# A nanobody against the helices of MobC

Our starting design is a 114-residue nanobody set against helices of MobC, a plasmid mobilization relaxosome protein from Micrococcaceae.

Target: MVQALFGSADPVAVQLRRNQLAELIQMRHQMATIANNVNQIAWHANSTGEVPPETAETLREARQFGKEVLAKIEELIP

Starting nanobody: QVQLQESGGGLVQAGGSLRLSCAASGSTSSILPPGWYRQAPGKQREFVAISSSELTFYAGSVKGRFTISRDNAKNTVYLQMNSLEPEDTAVYYCNVVLDGGNYWGQGTQVTVSA

The two are predicted to dock like this:
């Protein structure tokens, strides 16, 4: 409460935006770890080159999700 | 410094449900969003789910059966696990990557019997 009274003309809105941005930046960092994890599990498939269908789909979706996170970050940057 | 605490694990029969909790404490400014991972004996740790206030992402193996939710007032993330199968048996961890560090909770055991 008290901290919301410091720093700007609308400190609640500023703090909300800062929190949302920090959350998305952190999620972007975690997406790299997630994509690596999914990729490592996919590579347990052997020389046939065969990746389980749900794992391959997850990898593609992870890449697309990373783009969505970046787009949300860009919406919050002035 | 971030601390994560998982709870809610247990023994359940196939087809059953459990809800896991991940409570975060410590530095408040950068601890979210936590991700969920799991590790079965002798296997590599596997991504399960991650959620922010606006975006959610699930591994394909759990999509449609698991649901992540949040209680921002308690700084807690939940994982609702439905239609559990024996292959869901694992220690479930929540995790956050923050400021050059990788933070994990102690894990909570989920055991699904046939």
């Amino acid at each position: 409460m008290v901290q919301a009274l410091f720093g700007s003309a609308d400190p609640v809105a500023v703090q909300l935006r800062r929190n949302q941005l920090a959350e998305l930046i952190q999620m972007r960092h975690q997406m790299a770890t997630i994509a690596n994890n999914v990729n490592q599990i996919a590579w347990h498939a052997n020389s046939t080159g065969e990746v389980p269908p749900e794992t391959a789909e997850t990898l593609r979706e992870a890449r697309q999700f990373g783009k969505e996170v970046l787009a949300k970050i860009e919406e919050l940057i002035p | 410094q971030v601390q994560l605490q998982e709870s809610g694990g247990g023994l359940v029969q196939a087809g059953g449900s459990l809800r896991l909790s991940c409570a975060a404490s410590g530095s408040t400014s950068s601890i979210l969003p936590p991700g969920w991972y799991r590790q079965a004996p002798g296997k590599q740790r596997e991504f399960v789910a991650i959620s922010s206030s606006e975006l959610t992402f699930y591994a394909g193996s759990v999509k449609g059966r698991f649901t992540i939710s949040r209680d921002n007032a308690k700084n807690t993330v939940y994982l609702q696990m439905n239609s559990l199968e024996p292959e869901d048996t694992a220690v479930y961890y929540c995790n956050v990557v923050l400021d050059g560090g990788n933070y994990w909770g102690q894990g909570t055991q989920v055991t699904v019997s046939a």

Numbering runs sequentially along each chain, without an antibody scheme. All structures and binding effects here are computed, not measured.

The binder's CDR2 loop lays Ile50, Leu55 and Phe57 on a hydrophobic patch comprising the target's Met27, Met31, Ile34, Ala62, Phe65 and Val69. CDR1 and CDR3 touch the target more lightly, while the framework adds hydrogen bonds and salt bridges. Every edit is to the binder, and each design is built on the current lead and compared with it.

## Around CDR1

Problem: Pro33 rests on the target's Gln26 and Met27, while Gly100 has no steady contact. In which direction do Pro33 to Ala and Gly100 to Val push predicted binding?

Solution: It stays about level, so neither is kept. Ala33 retains both contacts and adds a backbone hydrogen bond to the target's Glu23; Val100 finds no partner. The proline ring seems dispensable.

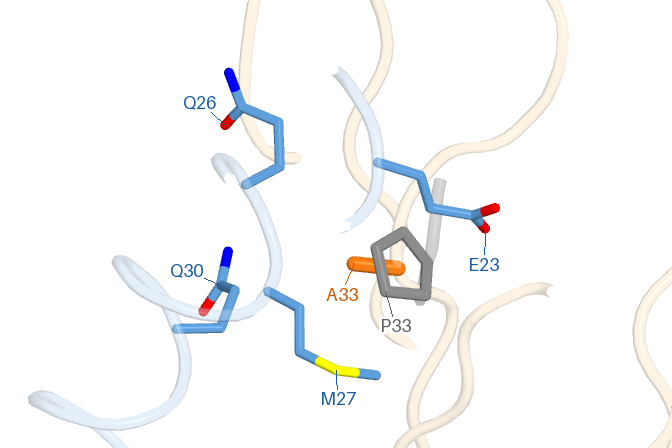
Pro33 to Ala beside the target's Glu23, Gln26 and Met27, with the old side chain gray, the new orange and target residues blue. Dashes in these pictures mark polar contacts in a single prediction; some don't hold up in repeat predictions, and the text doesn't count them.

Problem: Gly35 has no steady contact, and Leu55 lies against the target's Phe65 and Val69. Keep, cut or indifferent: Gly35 to Leu with Leu55 to Asp?

Solution: Cut; predicted binding falls sharply, and no reliable pose emerges. Burying a charge against hydrophobic residues is a plausible cost, though Leu35 could also crowd the fold.

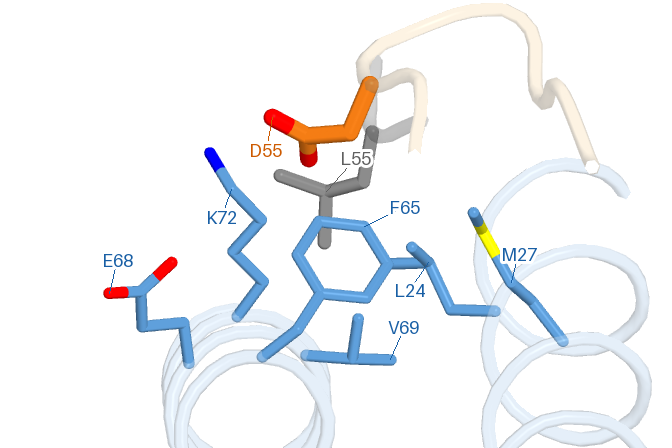
Leu55 to Asp near the target's Phe65 and Val69.

Problem: Pro33 touches the target's Gln26 and Met27, and Val97 its Gln30. Do Pro33 to Tyr and Val97 to Ile strengthen, weaken or preserve binding?

Solution: They weaken it greatly, by this estimate, leaving the placement uncertain. Both add bulk against one helix, perhaps more than fits.

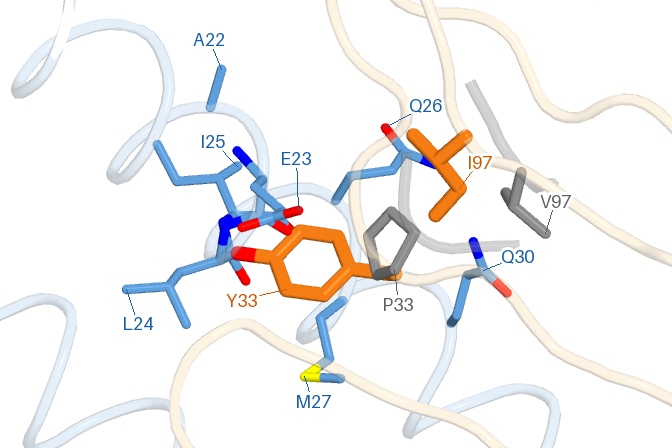
Pro33 to Tyr and Val97 to Ile, overlaid on the earlier pose near the target's Gln26, Met27 and Gln30.

Problem: Ile31 has no steady partner, while Pro33 meets the target's Gln26 and Met27. What's the verdict on Ile31 to Asn with Pro33 to Leu?

Solution: Favourable: predicted binding improves, and this becomes the current lead. Asn31 makes a backbone hydrogen bond to the target's Gln26. Leu33 keeps proline's contacts and reaches the target's Glu23, although Ser52 leaves its Met27. Either addition could account for the gain.

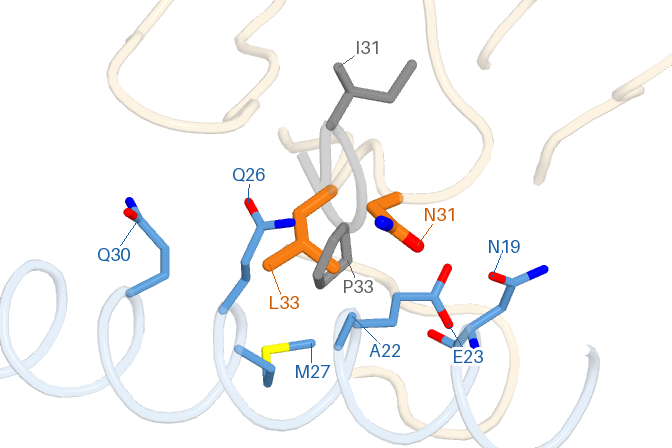
Pro33 to Leu and Ile31 to Asn beside the target's Glu23, Gln26 and Met27.

## CDR2 and the hydrophobic patch

Problem: Ile50 sits on the target's Met27, Gln30 and Ile34, and Ser53 hydrogen-bonds to its Glu23. Could Ile50 to Leu with Ser53 to Tyr boost binding?

Solution: No, predicted binding drops steeply, with no dependable pose. Moving a branch point may disturb packing, and replacing serine may cost a hydrogen bond; this pair cannot separate the two.

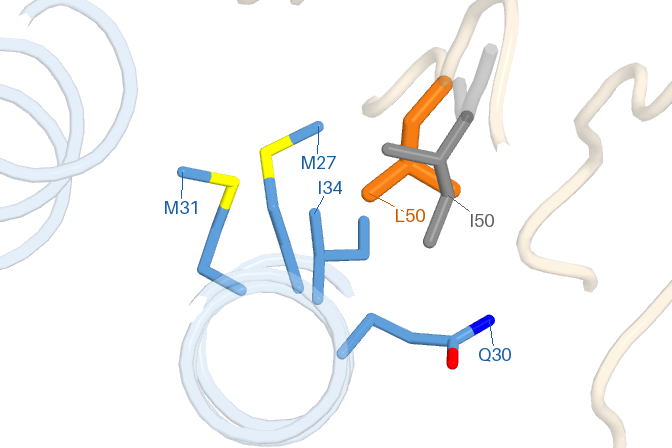
Ile50 to Leu among the target's Met27, Gln30, Met31 and Ile34.

Problem: Leu55 covers the target's Phe65 and Val69, and Phe57 nestles among its Met31, Thr58, Glu61, Ala62 and Phe65. Briefly, what should we expect from Leu55 to Ile with Phe57 to Tyr?

Solution: Binding is expected to diminish greatly, and the pose becomes uncertain. A snug patch may reject even a shifted branch or an added hydroxyl.

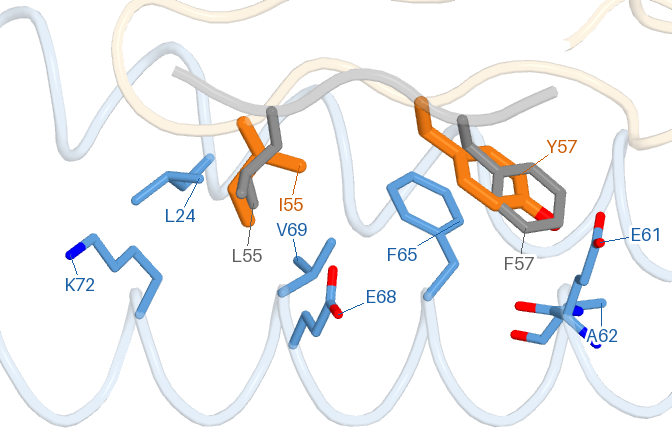
Phe57 to Tyr and Leu55 to Ile near the target's Ala62, Phe65 and Val69.

Problem: Leu33 contacts the target's Glu23, Gln26 and Met27, Phe57 fills its hydrophobic patch, and Tyr58 grazes its Glu61. Which way do Leu33 to Met, Phe57 to Lys and Tyr58 to Phe push predicted binding?

Solution: Far downward, with no trustworthy placement. Trading a well-packed ring for charged lysine is the likeliest cause, though it is not tested alone.

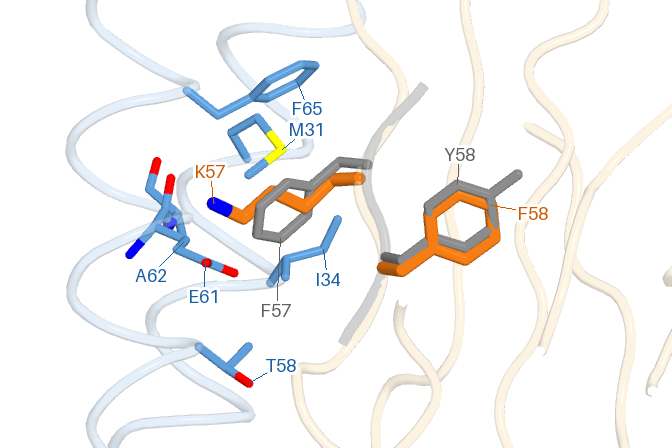
Phe57 to Lys and Tyr58 to Phe, overlaid on the earlier pose near the target's Met31, Glu61 and Phe65.

## Where CDR1 and CDR2 meet the target

Problem: Asn31's backbone bonds to the target's Gln26, and Thr56 brushes its Phe65. What's your call on Asn31 to Met with Thr56 to Met?

Solution: Cut; modelled binding is much worse. Met31 loses the bond, and Met56 still only brushes the target. The binder's Leu33, Tyr37 and Phe57 also let go of the target's Glu23, Gln30 and Thr58, respectively, suggesting a wider shift.

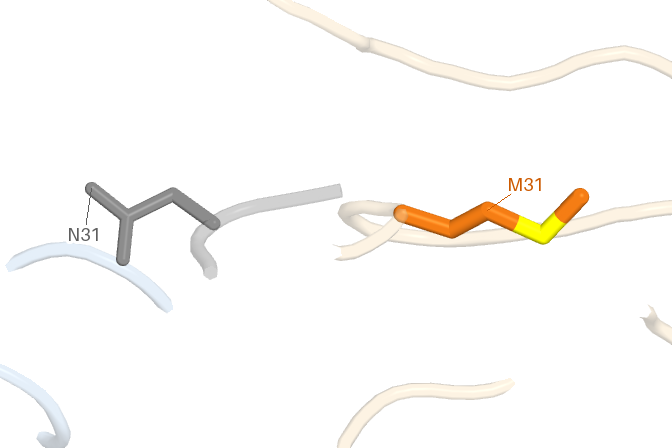
Asn31 to Met, with the old binder overlaid on the new pose and no target residue near enough to draw.

Problem: Ser52 lies against the target's Glu23, while Ser51 and Tyr58 skim its Met27 and Glu61. What is your estimate for Ser51 to Arg, Ser52 to Tyr and Tyr58 to Trp?

Solution: They weaken binding severely, by this estimate, and no convincing pose remains. All three enlarge side chains, so crowding is plausible.

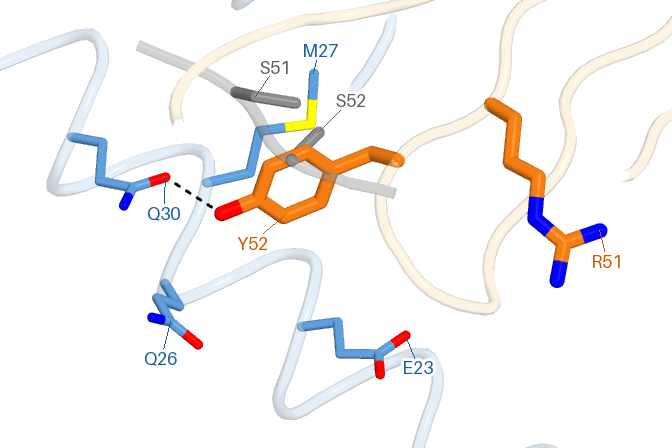
Ser52 to Tyr and Ser51 to Arg near the target's Glu23 and Met27.

Problem: Asn31 bonds to the target's Gln26, Leu32 grazes its Glu23, and Ile50 rests on its Met27, Gln30 and Ile34. What's the verdict on Asn31 to Leu, Leu32 to Asn and Ile50 to Leu?

Solution: Unfavourable, with weaker predicted binding. Leu50 keeps isoleucine's partners, Asn32 bonds to the target's Gln26, and Ser52 and Leu55 gain its Met27. But Leu31 makes no steady contact, and Phe57 loses the target's Thr58. Both replacements of Asn31 thus lose its backbone bond, hinting that asparagine helps shape the loop.

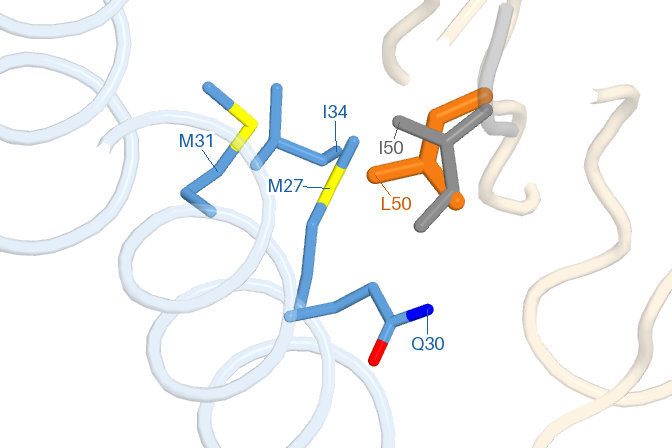
Ile50 to Leu against the target's Met27, Gln30 and Ile34.

Problem: Leu33 leans on the target's Glu23, Gln26 and Met27, and Asp99 just reaches its Gln26. Could Leu33 to Phe with Asp99 to Glu boost binding?

Solution: No, predicted binding falls heavily, without a reliable pose. Like the earlier tyrosine, an aromatic ring may fit poorly at 33, though neither is tested alone.

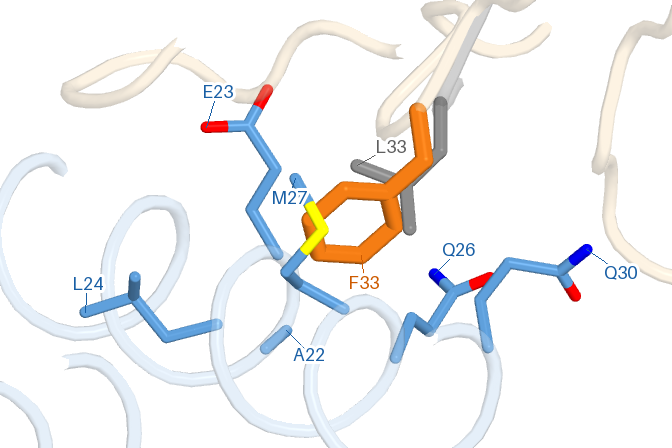
Leu33 to Phe, overlaid on the earlier pose beside the target's Glu23, Gln26 and Met27.

Problem: Ser51 skims the target's Met27, and Phe57 sits among its Met31, Thr58, Glu61, Ala62 and Phe65. In short, what should Ser51 to Met with Phe57 to Trp do?

Solution: They are expected to diminish binding greatly. Met51 adds no firm contact. Trp57 reaches the target's Ile34 but loses its Thr58 and Glu61. The binder's Arg45 and Phe47 lose their backbone bonds to the target's Asn37, and Ile50 leaves its Gln30. The larger ring may lever the framework away.

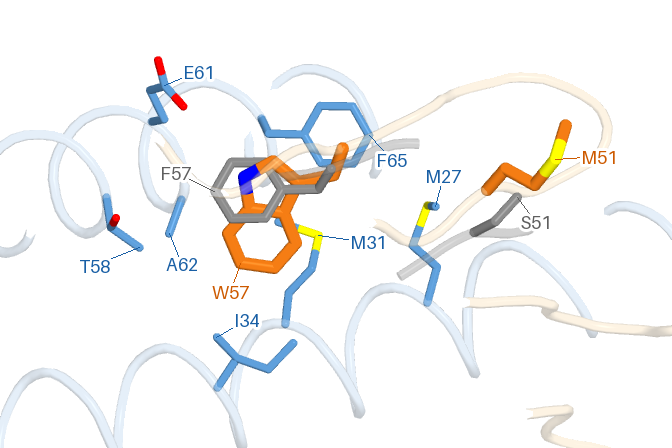
Phe57 to Trp and Ser51 to Met near the target's Met27, Met31, Ile34 and Phe65.

## The rim of the interface

Problem: Ser51 lightly touches the target's Met27, and Ser53 hydrogen-bonds to its Glu23. In which direction do Ser51 to Ala and Ser53 to Tyr push predicted binding?

Solution: Upward, giving a new current lead. Ala51 remains marginal, while Tyr53 keeps the backbone bond and spreads over the target's Gln20 and Leu24. Glu54 gains packing on the target's Lys72 but loses a bond to its Gln20, and Leu33 and Ser52 leave its Glu23. The ring's added coverage probably outweighs these losses. Tyr53's earlier poor showing evidently depends on context, with Leu50 and Ser51 present.

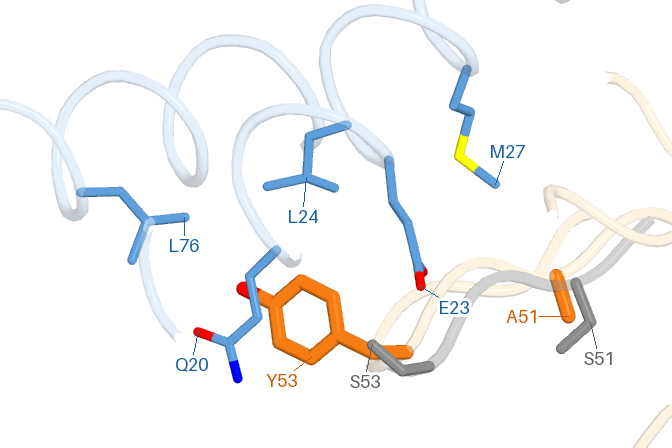
Ser53 to Tyr and Ser51 to Ala near the target's Gln20, Glu23, Leu24 and Met27.

Problem: Glu54 forms a salt bridge with the target's Lys72, and Leu55 contacts its Phe65, Val69 and Lys72. Keep, cut or indifferent: Glu54 to Gly with Leu55 to Lys?

Solution: Cut; predicted binding is far worse and the placement uncertain. Removing the acid while putting a positive charge beside the target's lysine probably spoils both charge pairing and packing.

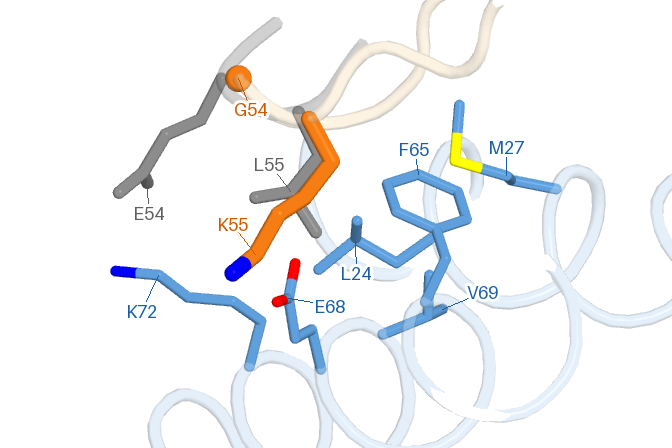
Leu55 to Lys and Glu54 to Gly, overlaid on the earlier pose near the target's Phe65, Val69 and Lys72.

Problem: Leu32 grazes the target's Glu23, while Asp99 and Gly101 have no steady contacts. Do Leu32 to Lys, Asp99 to Gly and Gly101 to Thr strengthen, weaken or preserve binding?

Solution: They strengthen it, by this estimate, and all enter the current lead. Gly99 makes a backbone hydrogen bond to the target's Gln26, and Asn102 now bonds to its Gln30. Lys32 still only grazes, and Thr101 finds no partner. Glycine may let CDR3 settle closer, though the credit cannot be divided.

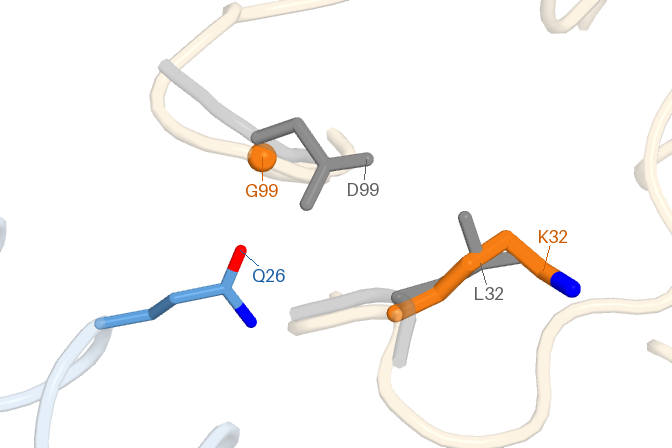
Asp99 to Gly and Leu32 to Lys, with the target's Gln26.

Problem: Tyr53 covers the target's Gln20, Glu23 and Leu24, Ala59 brushes its Thr58, and Gly99 bonds to its Gln26. What's the verdict on Tyr53 to Phe, Ala59 to Ser and Gly99 to Arg?

Solution: Unfavourable, with far weaker predicted binding and no dependable pose. Arginine may prevent the close approach glycine allows, but the lost hydroxyl or the new serine could also matter.

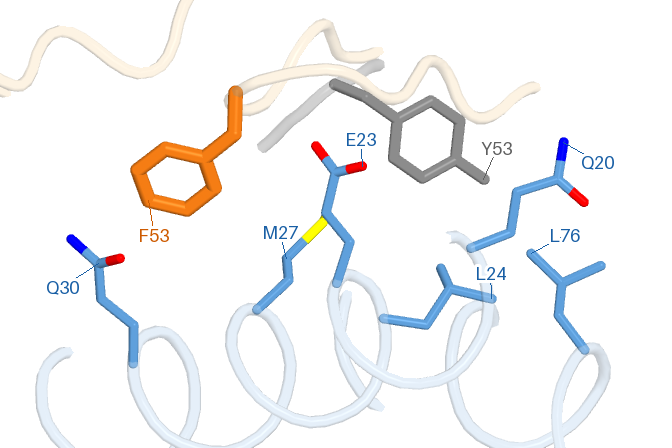
Tyr53 to Phe near the target's Gln20, Glu23 and Leu24.

## What MobC wants from a binder

The best design carries Ile31 to Asn, Leu32 to Lys, Pro33 to Leu, Ser51 to Ala, Ser53 to Tyr, Asp99 to Gly and Gly101 to Thr. Its interface is confidently modelled, and its predicted binding is far better than the starting design's.

Final nanobody: QVQLQESGGGLVQAGGSLRLSCAASGSTSSNKLPGWYRQAPGKQREFVAIASYELTFYAGSVKGRFTISRDNAKNTVYLQMNSLEPEDTAVYYCNVVLGGTNYWGQGTQVTVSA

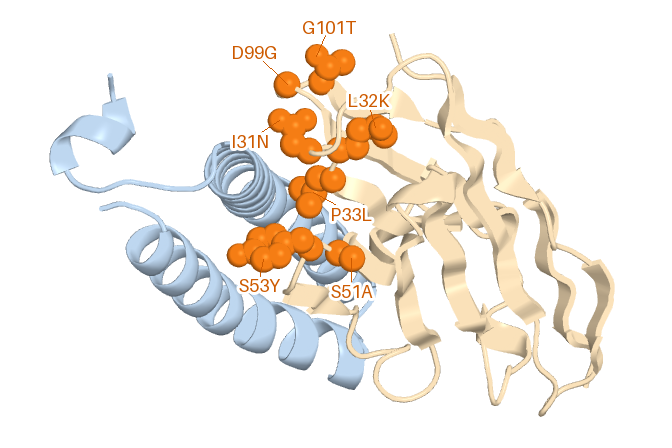
The final complex, with the target pale blue, the binder pale orange and changed side chains as orange spheres.

The predictions favor keeping the binder's Ile50, Leu55 and Phe57 on the hydrophobic patch. Around it, they favor Leu33 against the target's Gln26 and Met27, aromatic Tyr53 over its Gln20 and Leu24, and acidic Glu54 facing its Lys72. Asn31 and Gly99 offer backbone bonds to the target's Gln26, while Tyr37 and Asn102 bond to its Gln30. The framework retains backbone bonds to the target's Asn37 and salt bridges from Lys63 and Arg70 to its Glu61 and Glu23.

They disfavor charges at binder positions 55 and 57, larger rings at 57, aromatics at 33, hydrophobic replacements at 31 and bulk at 51. Because every design combines edits, each preference remains an inference.